The target is a DUF4440 domain-containing protein from Actinomycetes, possibly just one domain of it: MTDDVAEVLQLEKRRLRALVERDMSVADRIHAADYELISPGGRTHTKDAYLADVASKRLEYLVFEPTTPIAVRESAGLIVLRYAARIRLSIGVADEVEFRAWHTDHYEKRDGEWVVVWSQATQISDPNP

The starting design is a 63-residue minibinder: SVERMIEILRRADPEKAADFFFYFLFEDGDEYDAFSPEEKERVRRAAREFERRVREARRERRR

Co-folded model of the target and the binder:
């Protein structure tokens, strides 16, 4: 495991904790200005829209937890993580929705710092993935 | 409208619940947030019924 991979794995842990705890200064630092989320419904969401929803609790993460080891792919300046996660959230209309999803996160090194540039989530329908 | 949202929830596919709730958040969330408490409760009642259908679908997959 390279020093960069170890750093990015730690950043991903911090990122998920920041989303659950609504530590928006940490979230803002880890997400690139041009970050996009591709949500399970297949739409893209900008950093500003996504983090605004988290900050306001329109999207409230109650649990966001990897349930598998985090797989890693590395190339110069790019690290890609993949894991399955258990996610429990509230979205106003629904108090507690729980699902599992494969999560892929793309980190780039920019000006000496690793930041996440894309995330994509795909819902797992099979109870034993 | 309230009626439109209730109808959407009644027709939603319980096998695609996460897809549906994320779509709802980003496409219908502003309209829902503007509803009165009584209107929100009507939509939430339909949402609880959908959540029940999701739980039923999960139990069937485990058999």

The site combines strands and loops of the target. It offers nonpolar residues such as P40, L59, I91, V93, V97 and F99, polar ones such as S39, H45 and Q123, basic R43 and R58, and acidic D53, D95, E96 and E98. All structures and outcomes here are computed rather than measured, so experiments could tell a different story.

Each candidate makes edits to the baseline, the best binder so far. What happens with D19→L/D30→E/R44→Q, which alters the second and third helices? The starting design has no reliable placement on the target, so the old residues have no contacts to inspect. The candidate scores below the baseline. It cannot be placed reliably either, leaving the drop unexplained.

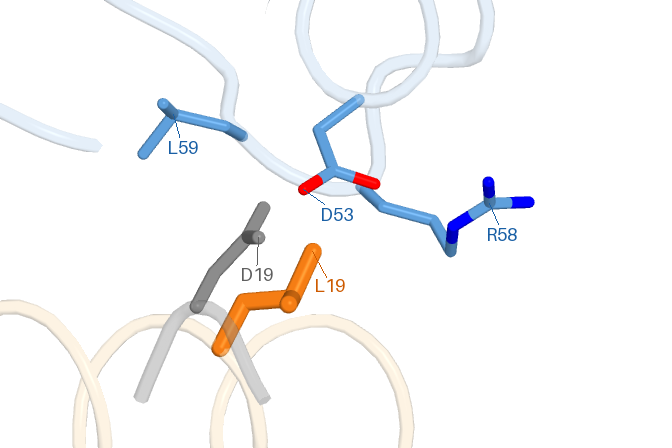
D19→L, with the old binder laid onto the new pose, shows the old side chain in gray, the new one in orange, and target D53, R58 and L59 in blue. Here and below, any dashes link polar atoms that lie close in one sampled model; some don't hold up in repeat predictions, and the text doesn't count them.

How about D19→A/F35→L, made on the same unplaced start? This one scores above it and becomes the baseline. The binder now takes a defined position, with the backbone of A19 hydrogen-bonded to target Q123, while L35 makes no lasting contact. A small, uncharged residue at 19 may let the second helix approach closely, though the two edits are not tested separately.

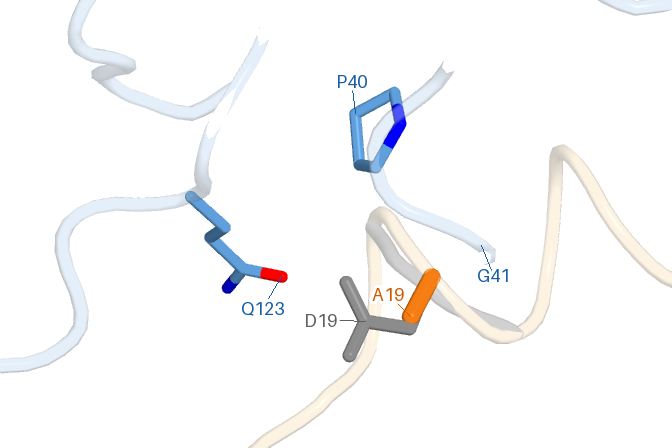
D19→A is shown beside target P40, G41 and Q123.

Binder A18 rests against target P40, F99 and Q123, and its backbone bonds to Q123. Y32 lies on target G92 and V93, and E51 grazes target A94, D95 and E96. What does A18→Y/Y32→L/E51→Y do? It scores below the baseline, and its placement becomes uncertain. Tyrosine may be too bulky for the snug space at 18, but the other edits could contribute.

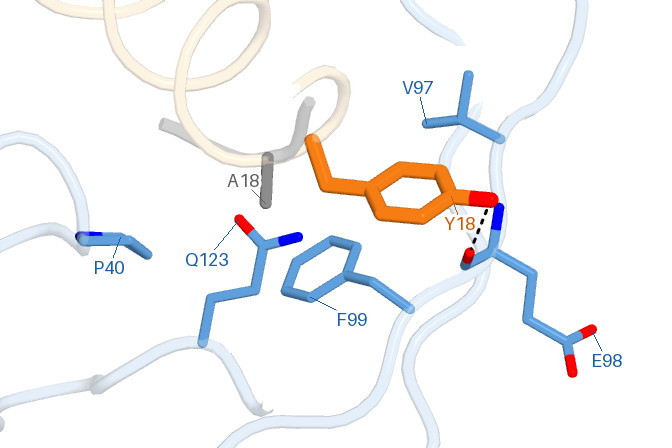
A18→Y appears with target P40, V97, E98, F99 and Q123.

What would you expect from E15→R/F21→I/Y32→F? In the binder's loop, E15 makes a backbone hydrogen bond to target S125. F21 covers target I91, V93, A94 and V97, and Y32 meets target G92 and V93. The candidate scores far above the baseline and replaces it. The backbone of R15 bonds to target Q123, I21 keeps target I91 and V97, and F32 keeps the tyrosine's partners. Elsewhere, binder A17 gains a backbone bond to target Q123, and binder R58 a salt bridge with target E98. Trimmer nonpolar side chains may seat the helix better, although no single edit can claim the gain.

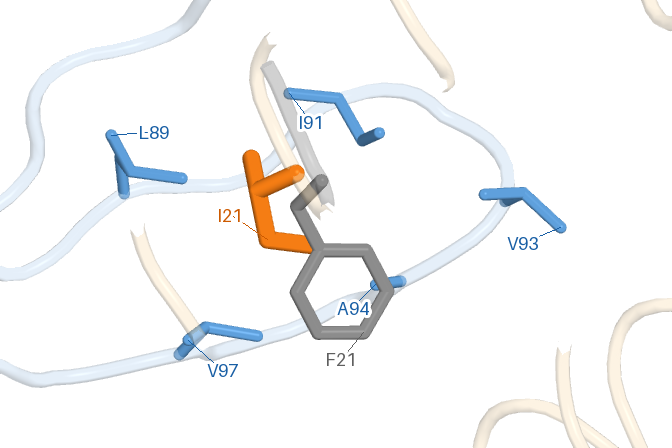
F21→I is drawn among target L89, I91, V93, A94 and V97.

Binder L25 leans on target R58 and L59, and D33 forms a salt bridge with that arginine. E51 lies along target A94 to E96, hydrogen-bonding to the backbone of D95 and E96 despite the nearby negative charge. How does L25→Y/D33→E/E51→L fare? It scores far below the baseline. The binder shifts, and although Y25 bonds to target D53, E33 loses the salt bridge and L51 merely touches target V97. Leucine's side chain cannot form hydrogen bonds, so lost polar anchors are a plausible cause.

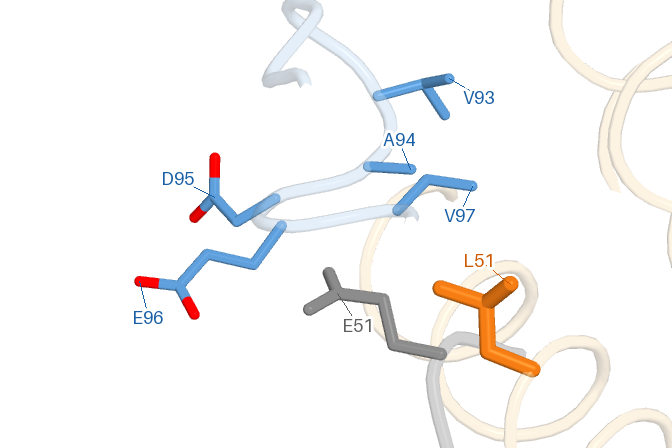
E51→L is shown along target V93 through V97.

What if the only edit is A18→P, at the alanine nestled against target P40, F99 and Q123? The result is far below the baseline, with no dependable pose. Proline lacks a backbone NH and can distort a helix, which probably disturbs the close approach to target Q123.

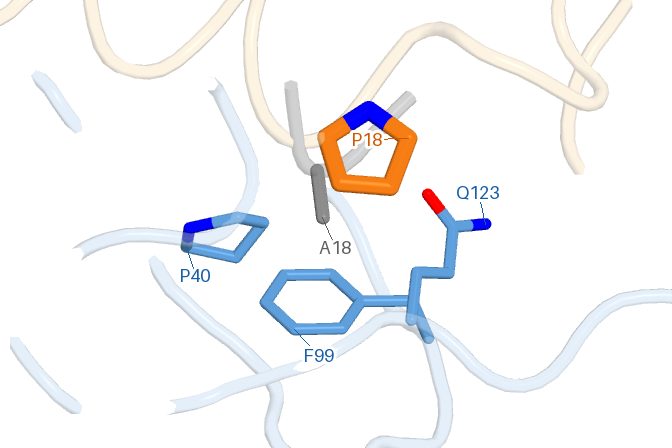
A18→P is laid onto the earlier pose beside target P40, F99 and Q123.

Binder E27 forms a salt bridge with target R43. Does E27→D, which keeps the charge on a shorter side chain, make a difference? It does, scoring below the baseline. The salt bridge survives, and binder Y23 even gains contact with target G41 and R43, so the contacts do not account for the decline.

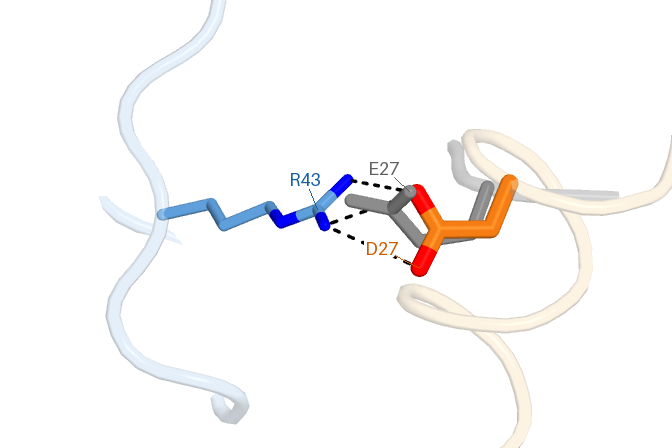
E27→D is shown with target R43.

On the binder's third helix, V54 only brushes target V97 and E98. What comes of enlarging it with V54→F? The candidate scores far below the baseline and has no clear position on the target. The ring may need more room than this spot offers, since light contact need not mean empty space.

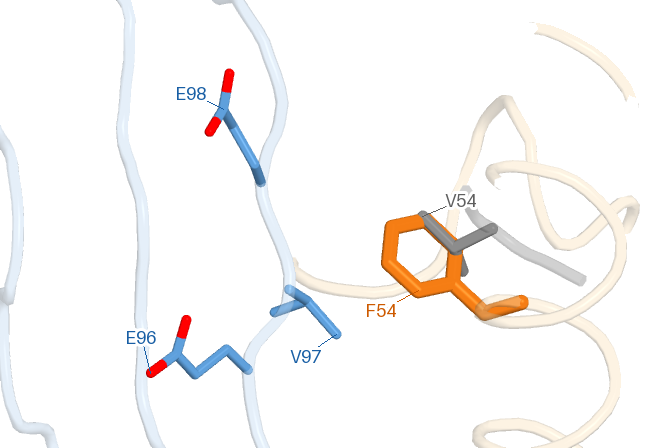
V54→F appears near target E96, V97 and E98.

And L25→R/E51→R/R58→Y? Here L25 touches target R58 and L59, E51 holds the backbone of target D95 and E96, and the binder's own R58 pairs with target E98. The score falls far below the baseline, and the pose is uncertain. Likely liabilities include a positive charge beside target R58 and the removal of the charge that complements target E98.

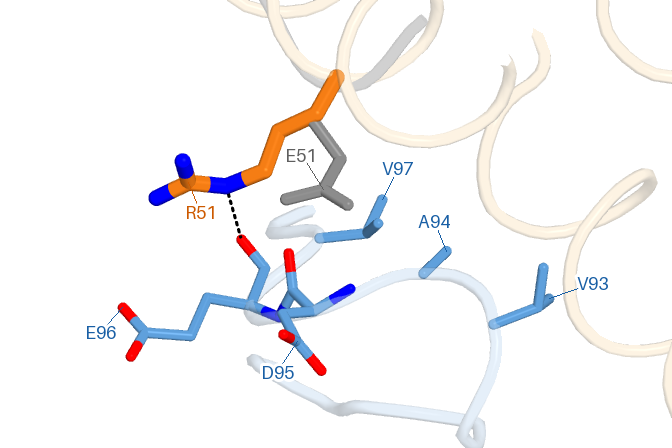
E51→R is drawn along target V93 through V97.

Binder A19 skims target P40, G41 and Q123, F24 sits on target I91 and V93, and L25 meets target R58 and L59. Where does A19→W/F24→W/L25→Q land? It scores far below the baseline, without a settled placement. The tryptophans may crowd the interface, while glutamine gives up some of leucine's nonpolar surface.

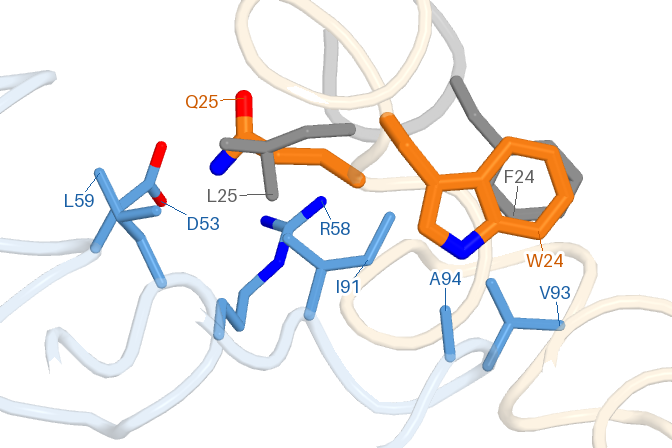
L25→Q and F24→W are laid onto the earlier pose near target R58, L59, I91 and V93.

What about L9→V/V54→N/R63→K, at positions with little contact? L9 grazes target V93, V54 brushes target V97 and E98, and terminal R63 has no regular partner. This candidate scores far below the baseline. N54 touches target V97 and bonds to the backbone of target E98, and binder R61 gains a salt bridge with target D126, so the contacts offer little explanation. Valine and asparagine are both relatively poor helix formers, and the cost may lie in the binder's own fold.

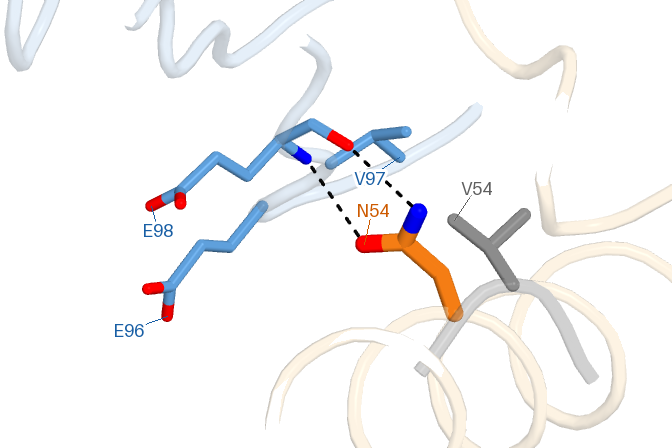
V54→N is shown with target E96, V97 and E98.

How does the design respond to A18→G, which removes the methyl group lying against target P40, F99 and Q123? It scores above the baseline, and the glycine is carried forward. G18 keeps its backbone bond to target Q123. Binder A19 now bonds there too, in place of R15 and A17, and settles against target P40. Together with the tyrosine and proline results, this suggests that backbone access matters more here than side-chain packing.

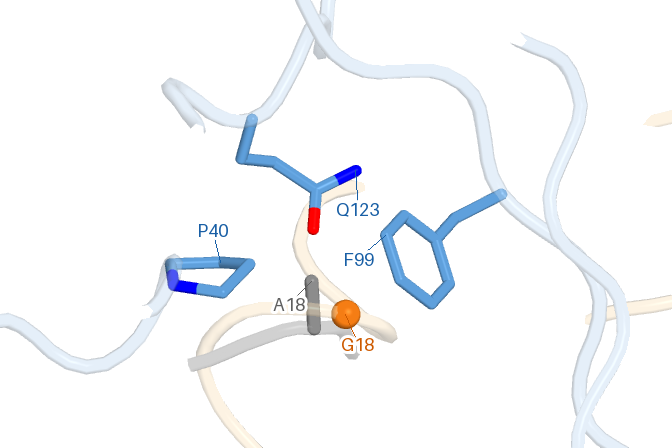
A18→G appears beside target P40, F99 and Q123.

Binder F26 rests on target H45. What follows from trading the ring for an acid with F26→E? The candidate scores far below the baseline and can no longer be placed with confidence. With these neighbors, glutamate apparently cannot make up for the lost aromatic contact.

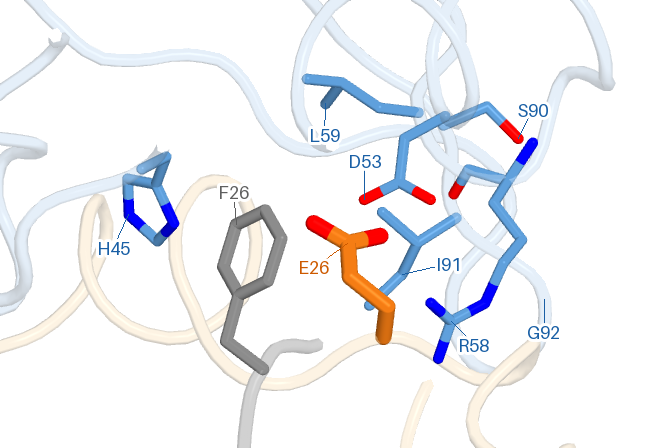
F26→E is laid onto the earlier pose near target H45, D53, R58 and L59.

What of the combination L25→Y/F26→E/G29→L? In the baseline, L25 contacts target R58, L59 and I91, F26 contacts target H45, and G29 scarcely reaches target R58. The candidate scores above the baseline and takes its place. Y25 lies against target H45, L59 and I91 and hydrogen-bonds to target D53. E26 bonds to target S39 and H45, while L29 covers target R58 and I91. Tyrosine may take over the packing against the histidine, freeing glutamate for a polar role. Both Y25 and E26 appear in earlier losing candidates, so their value seems to depend on the edits around them.

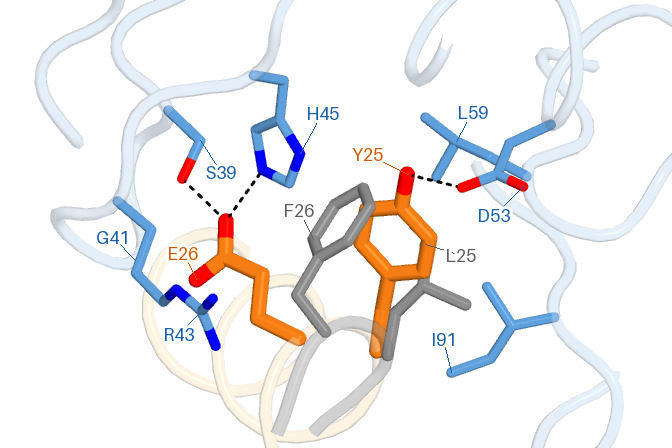
L25→Y and F26→E are drawn with target S39, R43, H45, D53, L59 and I91.

Binder F24 sits on target I91 and V93, D30 pairs with target R58, and R62 has no stable partner. How does F24→I/D30→E/R62→E compare? It scores below the baseline. I24 keeps the same neighbors and E62 stays free, but E30 loses the salt bridge. The longer acid may be poorly positioned for the arginine, though the other edits could also matter.

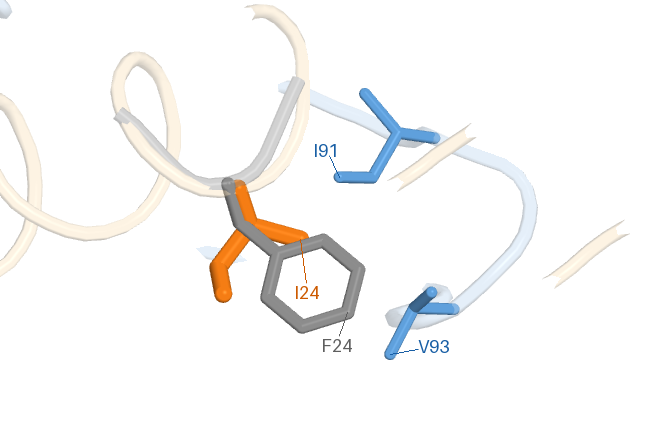
F24→I is shown against target I91 and V93.

What is the effect of R55→E/E60→A on the third helix, where R55 makes no lasting contact and E60 just reaches target N128 and P129? The candidate scores about level with the baseline, which stays. A60 touches target P129 and E55 remains unengaged, suggesting that these positions contribute little.

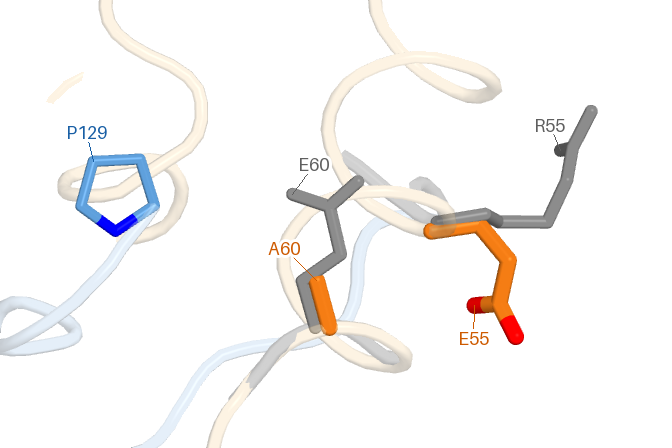
E60→A and R55→E appear with target P129.

Binder F22 nestles among target S39, P40, L59, L89 and F99, F32 lies on target G92 and V93, and E60 skims the target's tail. What does F22→M/F32→T/E60→T bring? A score far below the baseline, and no trustworthy pose. Losing the broad nonpolar faces of the two rings is the likeliest cause, though their shares cannot be separated.

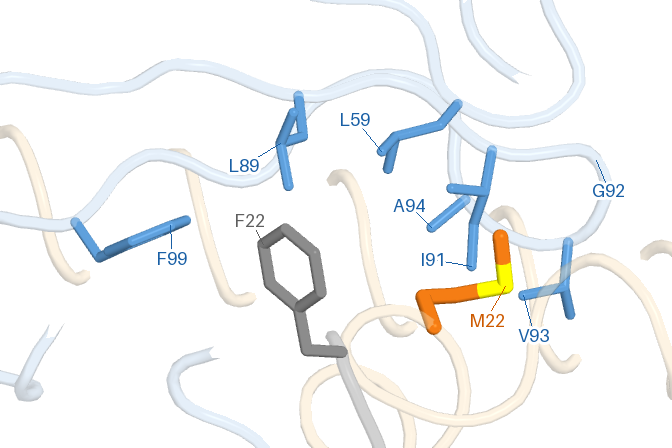
F22→M is laid onto the earlier pose among target L59, L89, I91 and F99.

Does E60→A alone change anything, given the glutamate's faint contact with target N128 and P129? It scores about the same as the baseline and is not kept. A60 has no persistent contact, and binder R15 gains hydrogen bonds to target D126 and N128 without evident benefit.

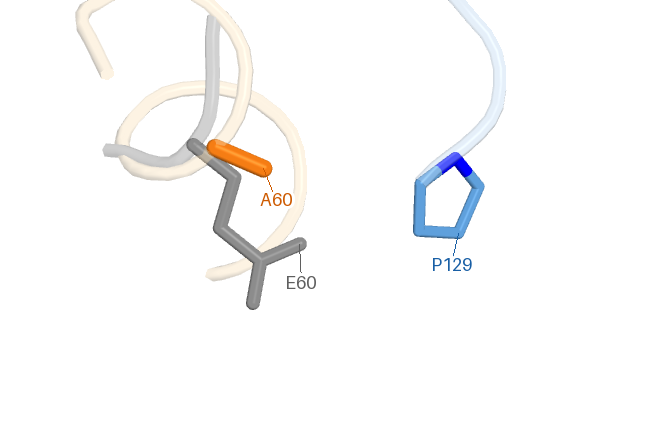
E60→A is shown near target P129.

The best design overall carries E15→R/A18→G/D19→A/F21→I/L25→Y/F26→E/G29→L/Y32→F/F35→L. It scores far above the start and has a confidently predicted interface.

Its sequence is: SVERMIEILRRADPRKAGAFIFYFYEEDLDEFDALSPEEKERVRRAAREFERRVREARRERRR

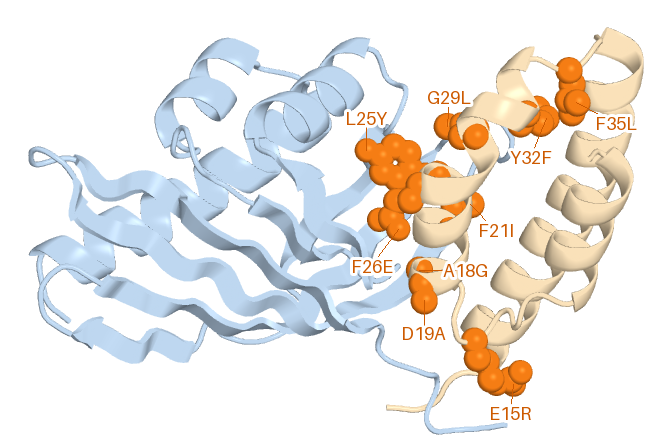
The whole final complex shows the target in pale blue and the binder in pale orange, with side chains that differ from the start as orange spheres.

Against this target, the predictions favor a binder whose second helix carries most of the interface. Small residues at 18 and 19 bring its backbone up to target Q123. Nonpolar I21, F24, L29 and F32 cover the target stretch from I91 to V97, while F22 fits among target P40, L59, L89 and F99. Tyrosine at 25 and glutamate at 26, favored when introduced together with L29, supply hydrogen bonds to target D53, S39 and H45.

Around that core, the predictions favor acids of suitable length facing the target's arginines: E27 for target R43, and D30 and D33 for target R58. On the third helix, binder E51 holds the backbone of target D95 and E96, and binder R58 pairs with target E98. The predictions disfavor proline at 18, phenylalanine at 54, aspartate at 27 and glutamate at 26 on its own. Less directly, from combined edits, they also argue against bulk at 18 or 19, removing the rings at 22 and 32, and giving up the polar anchors at 30, 33, 51 and 58.